Reshaping a minibinder against Hcp

The starting design is a 94-residue minibinder that lays its first and fourth helices across the strands of Hcp, the tube protein of the type VI secretion system in Pseudomonadota. All structures and binding outcomes here are computed, not measured.

Starting binder: DLREFVEAFAQFMNVFIFVLQAKSGKSSPRLRRQARRMARRLRDNGPEEIIDRLRRIANGDGDDDDRRRRRFAREFAFIMEHMQEFIQEFLDEE

Target: MKPVSTCLLNIATASTLLLTPLASHAAVDMFLLLDGIRGETLDDSYNKEGGIDILAWSEGLSQSGTTHLGGAGGAGRSNVQDLSITKYMDSSSPALRLLVANGQNIETATLIVRKAGGNQLEYFRIDLKNIIVTSVSAGGSGGEDRLTENVSLNFSEVTWTYTPSDREGNALTPISVGWNIAENKEI

This is the structural model for those sequences.
């Protein structure tokens, strides 16, 4: 009859080893680049550009019932000319609040959605033109001793660039589609 | 009118971003449940009909022979199909 303690140790050891190689594989990173406005990302690719770390989509100011779920809710109409995001409060926060108050345009912005890990494929790049910050509102705690805020942007042009990947995670040829909202036509 | 398709694409994109966040190793159970609700709602609202309409425009069906409009439709349909497949894989994981 085998000792029970030996069997328990073998089971625990095997479970621990199975989980080690997959750390961080499912993570995604999201960044916002706003012309003339610097954030605080520590990402190697976007630190020098003053990128802003993005936590989640949000539905602007209208969906109080969804904030307890840790992200933007899907109630109400999605509008292609509006983008709502959740971010930690950072060095960009005072500038964003000033832009709400004065209505001044930002010429360009880029949102990046990137696969984390060793082969950091950018799934999407979203390029925006003629941006107005329509609202900034304080969120609750982000669960990490940092305050969050929701930011809503309005814009006149958008271009989505999608990058598919092969089975090994290598980038394939990107595909872009653009829309001019002000003129209601494709770019 | 192509505006309808751009608005549908924005809805797909919103769901896709939530699904990407939910698949992150840092996601909360609440975020994962919300992403599943959003993905199911998108699926139930007939996304295949929008994609099929784009494919018909891309193939020149109907009266529209505008080359730019056909290219636009082809590229939107391609992206929307890829997002839909990714969203469906997320739904199938449980």
């Amino acid at each position: 009859m085998k000792p029970v303690s030996t069997c328990l140790l073998n089971i625990a050891t095997a479970s621990t080893l199975l989980l080690t190689p997959l750390a961080s594989h499912a993570a995604v990173d999201m960044f916002l680049l706003l012309d003339g406005i610097r954030g605080e990302t520590l990402d190697d690719s976007y630190n020098k550009e003053g990128g802003i770390d993005i936590l989640a989509w949000s539905e602007g100011l209208s969906q109080s019932g969804t904030t307890h779920l840790g992200g933007a809710g899907g109630a109400g109409r999605s509008n292609v000319q509006d983008l709502s995001i959740t971010k930690y409060m950072d060095s960009s926060s005072p500038a964003l609040r000033l832009l709400v108050a004065n209505g001044q345009n930002i010429e360009t912005a880029t949102l990046i959605v990137r696969k984390a890990g060793g082969n950091q494929l950018e799934y999407f790049r979203i390029d925006l033109k003629n941006i107005i910050v329509t609202s900034v509102s304080a969120g609750g705690s982000g669960g990490e001793d940092r305050l969050t805020e929701n930011v809503s942007l309005n814009f006149s042009e958008v271009t989505w660039t999608y990058t598919p990947s092969d089975r090994e995670g290598n980038a394939l040829t990107p595909i872009s589609v653009g829309w001019n909202i002000a003129e209601n036509k494709e770019i | 009118d192509l505006r309808e398709f751009v608005e549908a694409f924005a809805q797909f994109m919103n769901v896709f971003i939530f699904v990407l966040q939910a698949k992150s190793g840092k996601s909360s159970p609440r975020l994962r449940r919300q992403a599943r609700r959003m993905a199911r709602r998108l699926r139930d609202n007939g996304p295949e009909e929008i994609i099929d309409r784009l494919r018909r425009i891309a193939n020149g069906d109907g009266d529209d022979d505008d080359r730019r409009r056909r290219r636009f439709a082809r590229e939107f349909a391609f992206i929307m199909e890829h997002m839909q497949e990714f969203i469906q894989e997320f739904l199938d994981e449980e």

Along helix 1, binder Val6, Phe9, Met13 and Ile17 cover a largely hydrophobic surface that includes target Trp57, Phe124, Trp160 and Trp179. Helix 4 rests against target Tyr162, Ile175 and Val177. Each round makes replacements in the reference, the best binder so far, and is judged against it.

Problem: Binder Gln21, in helix 1, touches target Met30 and Ala56 and hydrogen-bonds to the target's Leu55 backbone. True or false: Gln21Phe would cost some binding.

Solution: True, predicted binding falls sharply, and Gln21 stays. The variant has no reliable placement. A phenyl ring cannot make the hydrogen bond and may be too bulky here.

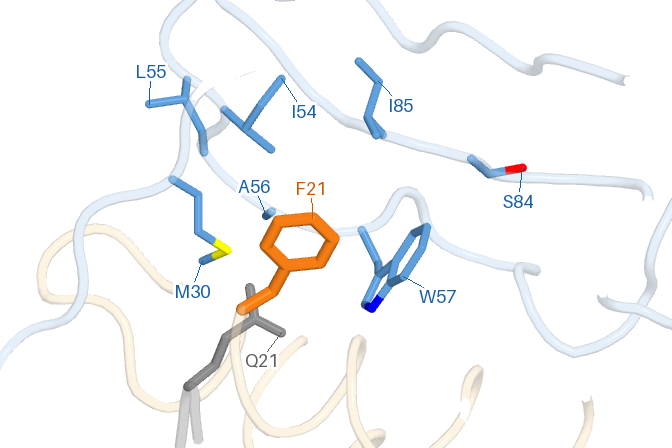
Gln21Phe near target Met30, Leu55 and Ala56, with the old side chain gray, the new one orange and target residues blue. Dashes in these pictures mark polar contacts in a single prediction; the description keeps to bonds found in a majority of the models.

Problem: Binder Phe76, in helix 4, lies against target Trp160 and Val177. Categorise Phe76Leu: affinity-enhancing, affinity-reducing or affinity-neutral.

Solution: Affinity-enhancing, as modelled, so this becomes the reference. Leu76 only grazes target Val177, which binder Phe72 now reaches, while binder Gln21 loses its hydrogen bond. The smaller side chain may let the helix settle better.

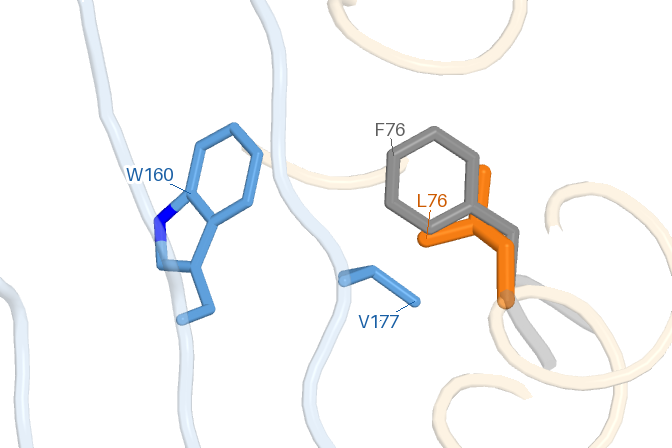
Phe76Leu beside target Trp160 and Val177.

Problem: Binder Ala10, in helix 1, brushes target Glu59, while binder Phe72, in helix 4, contacts target Val177, Trp179 and Glu186. Does Ala10Gly with Phe72Tyr compromise recognition?

Solution: Yes, predicted recognition suffers, and both are dropped. The binder shifts, and Tyr72 hydrogen-bonds to the target's Gly178 backbone but leaves Trp179. Either lost aromatic packing or glycine's tendency to loosen helices could be responsible.

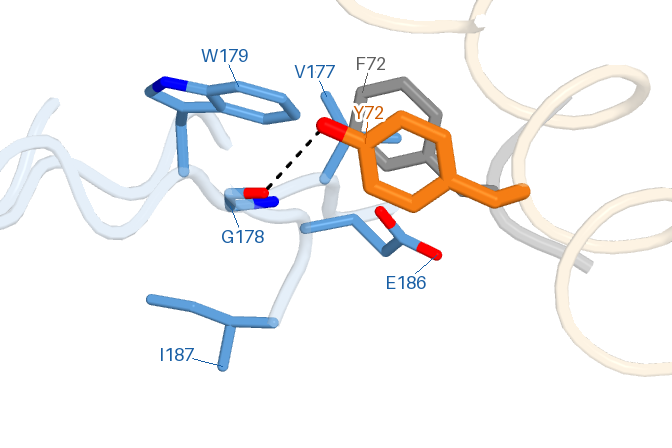
Phe72Tyr among target Val177, Gly178, Trp179 and Glu186.

Problem: Binder Ile79, in helix 4, sits against target Tyr162, Ile175 and Val177. Characterise the binding outcome of Ile79Met.

Solution: Predicted binding is essentially unchanged, so Ile79 remains. Methionine keeps those partners and adds target Ser176, and binder His82 hydrogen-bonds to target Tyr162. Either hydrophobic side chain apparently suffices.

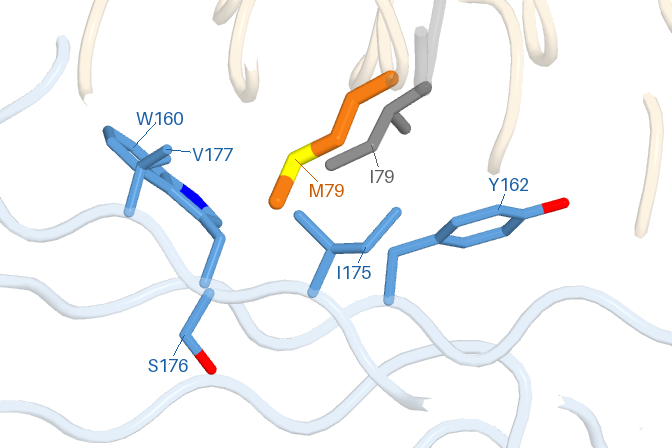
Ile79Met with target Tyr162, Ile175, Ser176 and Val177.

Problem: Binder Ala10 just reaches target Glu59, and binder Phe78, in helix 4, leans on target Ile175. Does the variant with Ala10Ile and Phe78Glu lose affinity?

Solution: No, it gains predicted affinity and becomes the reference. Ile10 presses against target Glu59 and Trp160, Glu78 still meets target Ile175, and binder Leu76 closes onto target Val177. Isoleucine plausibly fills space that alanine leaves empty, though neither replacement can be credited alone.

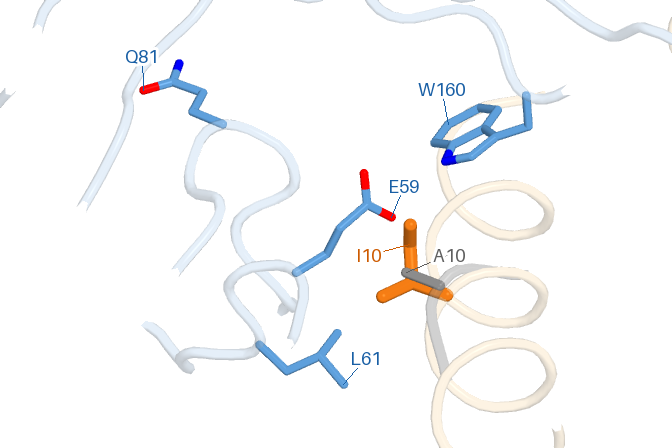
Ala10Ile near target Glu59 and Trp160.

Problem: Binder Leu2, at the start of helix 1, touches target Trp179 and Glu186. Might you tell me whether Leu2Tyr makes a weaker binder?

Solution: Yes, it is predicted to be weaker, and Leu2 stays. Tyrosine retains only target Trp179. Binder Arg69 gains a salt bridge to target Glu186, but binder Phe9 leaves target Phe124, suggesting that the ring disturbs packing further along the helix.

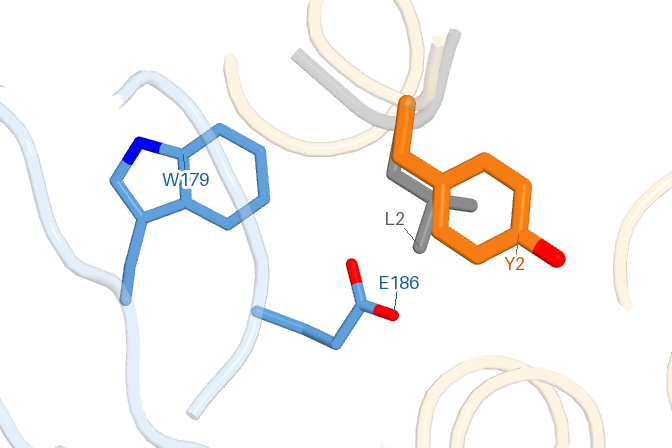
Leu2Tyr beside target Trp179 and Glu186.

Problem: Binder Gly25, in a loop, grazes target Ala26, and binder Glu75, in helix 4, rests on target Ile175. True or false: Gly25Trp with Glu75Arg would cost some binding.

Solution: True, the computed loss is large, and neither is kept. No dependable pose emerges, so contacts cannot explain it. Loop bulk and charge reversal are both possible causes.

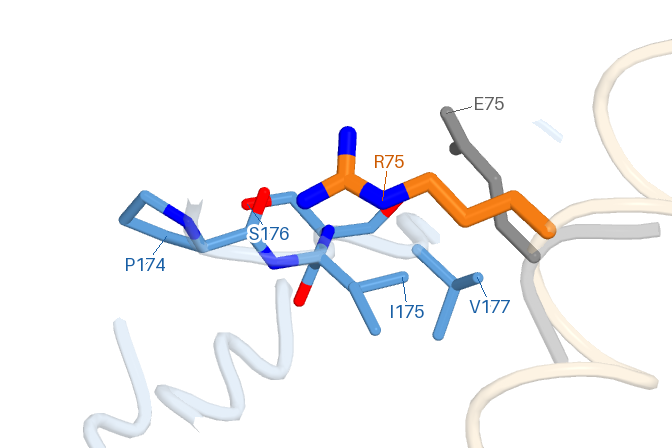
Glu75Arg, laid onto the earlier design's pose, near target Ile175, Ser176 and Val177.

Problem: Binder Arg68, in helix 4, hydrogen-bonds to the target's Glu186 backbone and touches its Ile187. Is Arg68Lys affinity-enhancing, affinity-reducing or affinity-neutral?

Solution: Affinity-neutral in the prediction, so the reference stands. Lysine keeps the charge but only skims both residues, implying that these contacts contribute little.

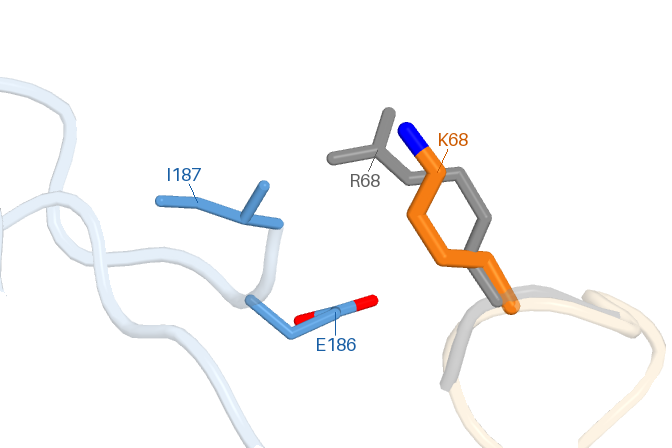
Arg68Lys beside target Glu186 and Ile187.

Problem: Binder Glu78 lies against target Ile175. Does Glu78Lys compromise recognition?

Solution: No, modelled recognition is about the same, and Glu78 stays. Lysine keeps the contact, suggesting that the sign of the charge matters little. The pose shifts, with helix 1 reaching target Val4 and Leu8, and binder Arg3 loses a hydrogen bond to target Asn184.

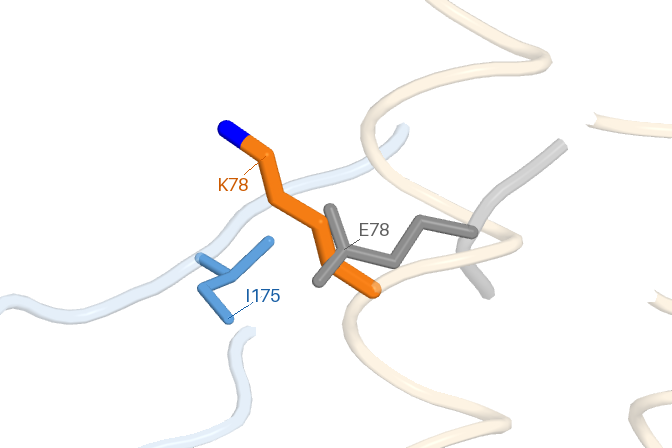
Glu78Lys against target Ile175.

Problem: Binder Lys26, in the loop, touches target His25, and binder Glu78 touches target Ile175. Characterise the outcome of Lys26Glu with Glu78Gln.

Solution: Predicted binding hardly changes, and neither is adopted. In a shifted pose, Glu26 keeps its partner, Gln78 scarcely reaches its own, and helix 1 meets target Val4 and Leu8. Both positions seem tolerant.

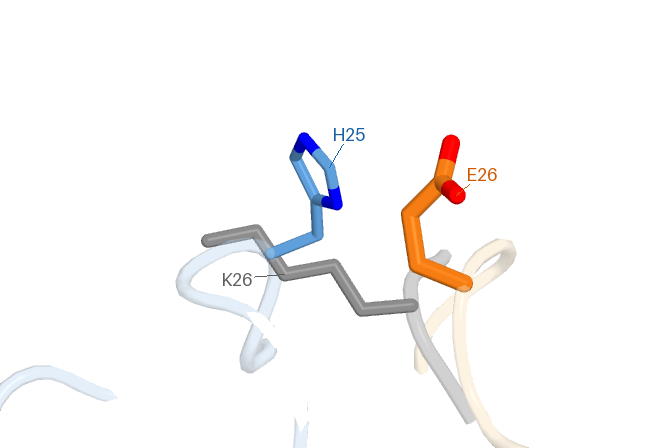
Lys26Glu beside target His25, with the old binder laid onto the new pose.

Problem: Binder Gln11, in helix 1, lightly contacts target Leu61. Does the Gln11Glu variant lose affinity?

Solution: No, computed affinity is preserved, and the reference stands. Glu11 rests on target Leu69, while binder Arg3 loses its hydrogen bond to target Asn184. Neither contact appears decisive.

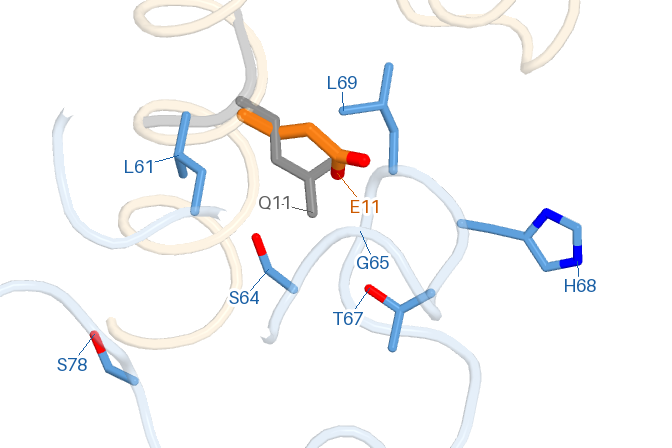
Gln11Glu near target Leu61 and Leu69.

Problem: Binder Glu4, in helix 1, has no lasting target contact, while binder Glu75 meets target Ile175. I wonder whether Glu4Lys with Glu75Ala makes a weaker binder.

Solution: Not weaker, just equivalent in the model, and neither is kept. Lys4 remains free, and Ala75 skims target Ile175 through Val177. Binder Arg3 loses its hydrogen bond, and binder Val6 leaves target Val80. Glutamate seems dispensable at position 75.

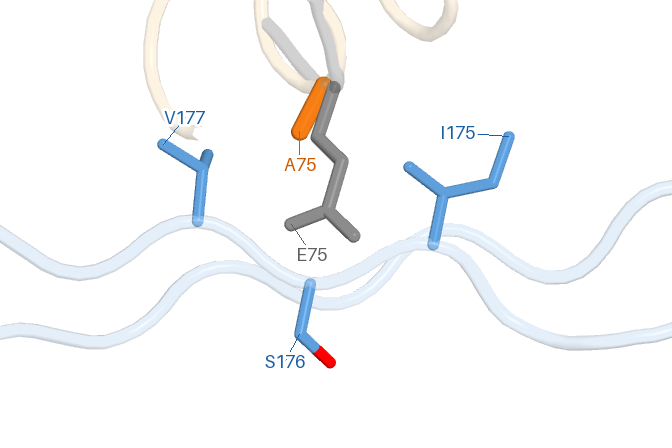
Glu75Ala beside target Ile175, Ser176 and Val177.

Problem: Binder Lys26 rests against target His25. True or false: Lys26Glu alone would cost some binding.

Solution: False; predicted binding is retained, and Lys26 stays. Glutamate keeps the contact, and helix 1 again reaches target Val4 and Leu8, apparently without benefit.

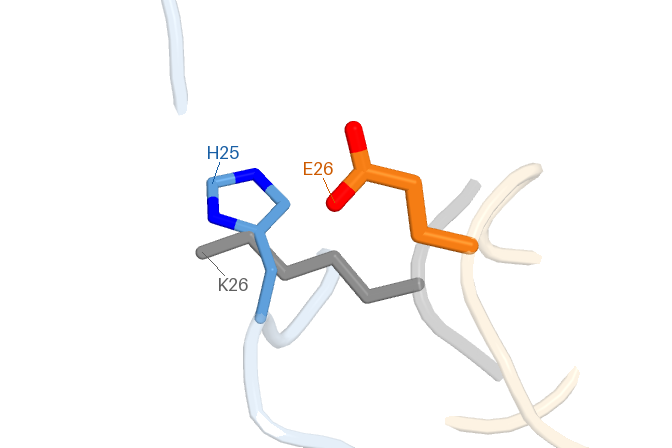
Lys26Glu and target His25, with the old binder overlaid on the new pose.

Problem: Binder Ser24, in the loop, contacts target Ala27. Categorise Ser24Ala: affinity-enhancing, affinity-reducing or affinity-neutral.

Solution: Affinity-neutral, as computed, so Ser24 remains. Alanine holds the contact, although binder Ile10 and Met13 leave target Glu59 and binder Arg3 loses its hydrogen bond. The hydroxyl looks unnecessary.

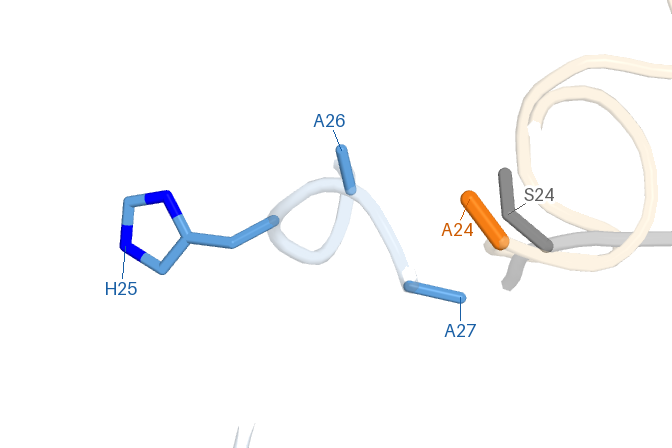
Ser24Ala near target His25, Ala26 and Ala27.

Problem: Binder Gly25 only brushes target Ala26. Does Gly25Pro compromise recognition?

Solution: No, predicted recognition is unaffected, and the reference stands. Proline makes no persistent target contact, and the loop apparently manages without glycine's flexibility.

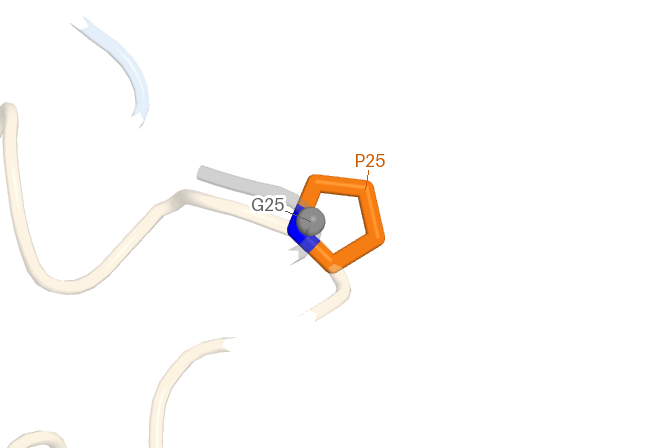
Gly25Pro, with the old binder laid onto the new pose and no target residue close enough to draw.

Problem: Binder Ile17, in helix 1, presses against target Trp57 and Val113. Characterise the binding outcome of Ile17Ala.

Solution: Predicted binding improves, giving a new reference. Ala17 keeps target Trp57 as the pose shifts, and binder Phe16, Leu20 and Gln21 gain target Phe124, Val113 and Ala56 respectively. Binder Val6, Phe9 and Phe16 give up target Val80, Phe124 and Tyr162. Removing bulk probably lets this end of the helix seat better.

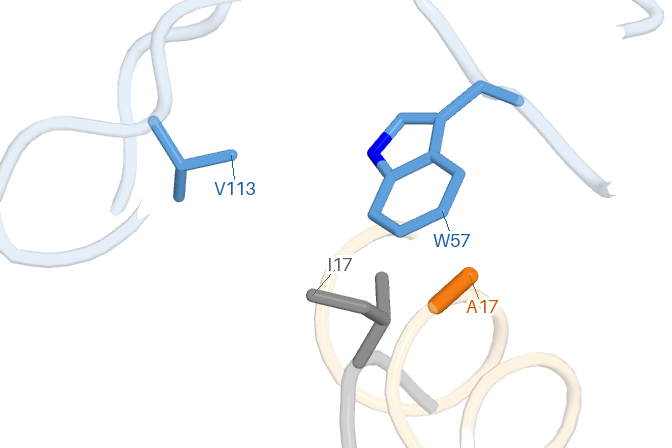
Ile17Ala beside target Trp57 and Val113.

The best design overall carries Ala10Ile, Ile17Ala, Phe76Leu and Phe78Glu. It is predicted to bind far better than the starting design, with a confidently modelled interface.

Final binder: DLREFVEAFIQFMNVFAFVLQAKSGKSSPRLRRQARRMARRLRDNGPEEIIDRLRRIANGDGDDDDRRRRRFARELAEIMEHMQEFIQEFLDEE

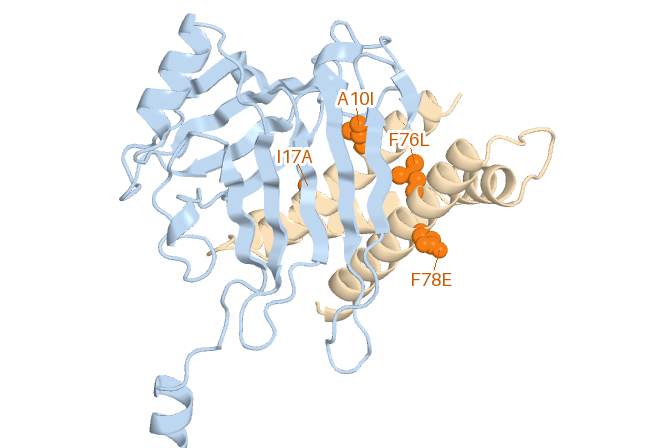
The final complex, with the target pale blue, the binder pale orange and side chains that differ from the start as orange spheres.

The predictions favor a hydrophobic face with carefully sized side chains. On helix 1, binder Phe9, Ile10 and Met13 cover target Trp160, while a small residue at 17 lets binder Phe16 and Leu20 reach target Phe124 and Val113. On helix 4, they favor Phe72 against target Trp179, leucine over phenylalanine at 76, and isoleucine or methionine at 79. Binder positions 26 and 78 accept either charge.

They disfavor tyrosine at 2, phenylalanine at 21, and the pairs Gly10 with Tyr72 and Trp25 with Arg75. Extra hydrogen bonds and peripheral contacts bring no reliable predicted gain, and the fit against the target's aromatic surface appears to matter more.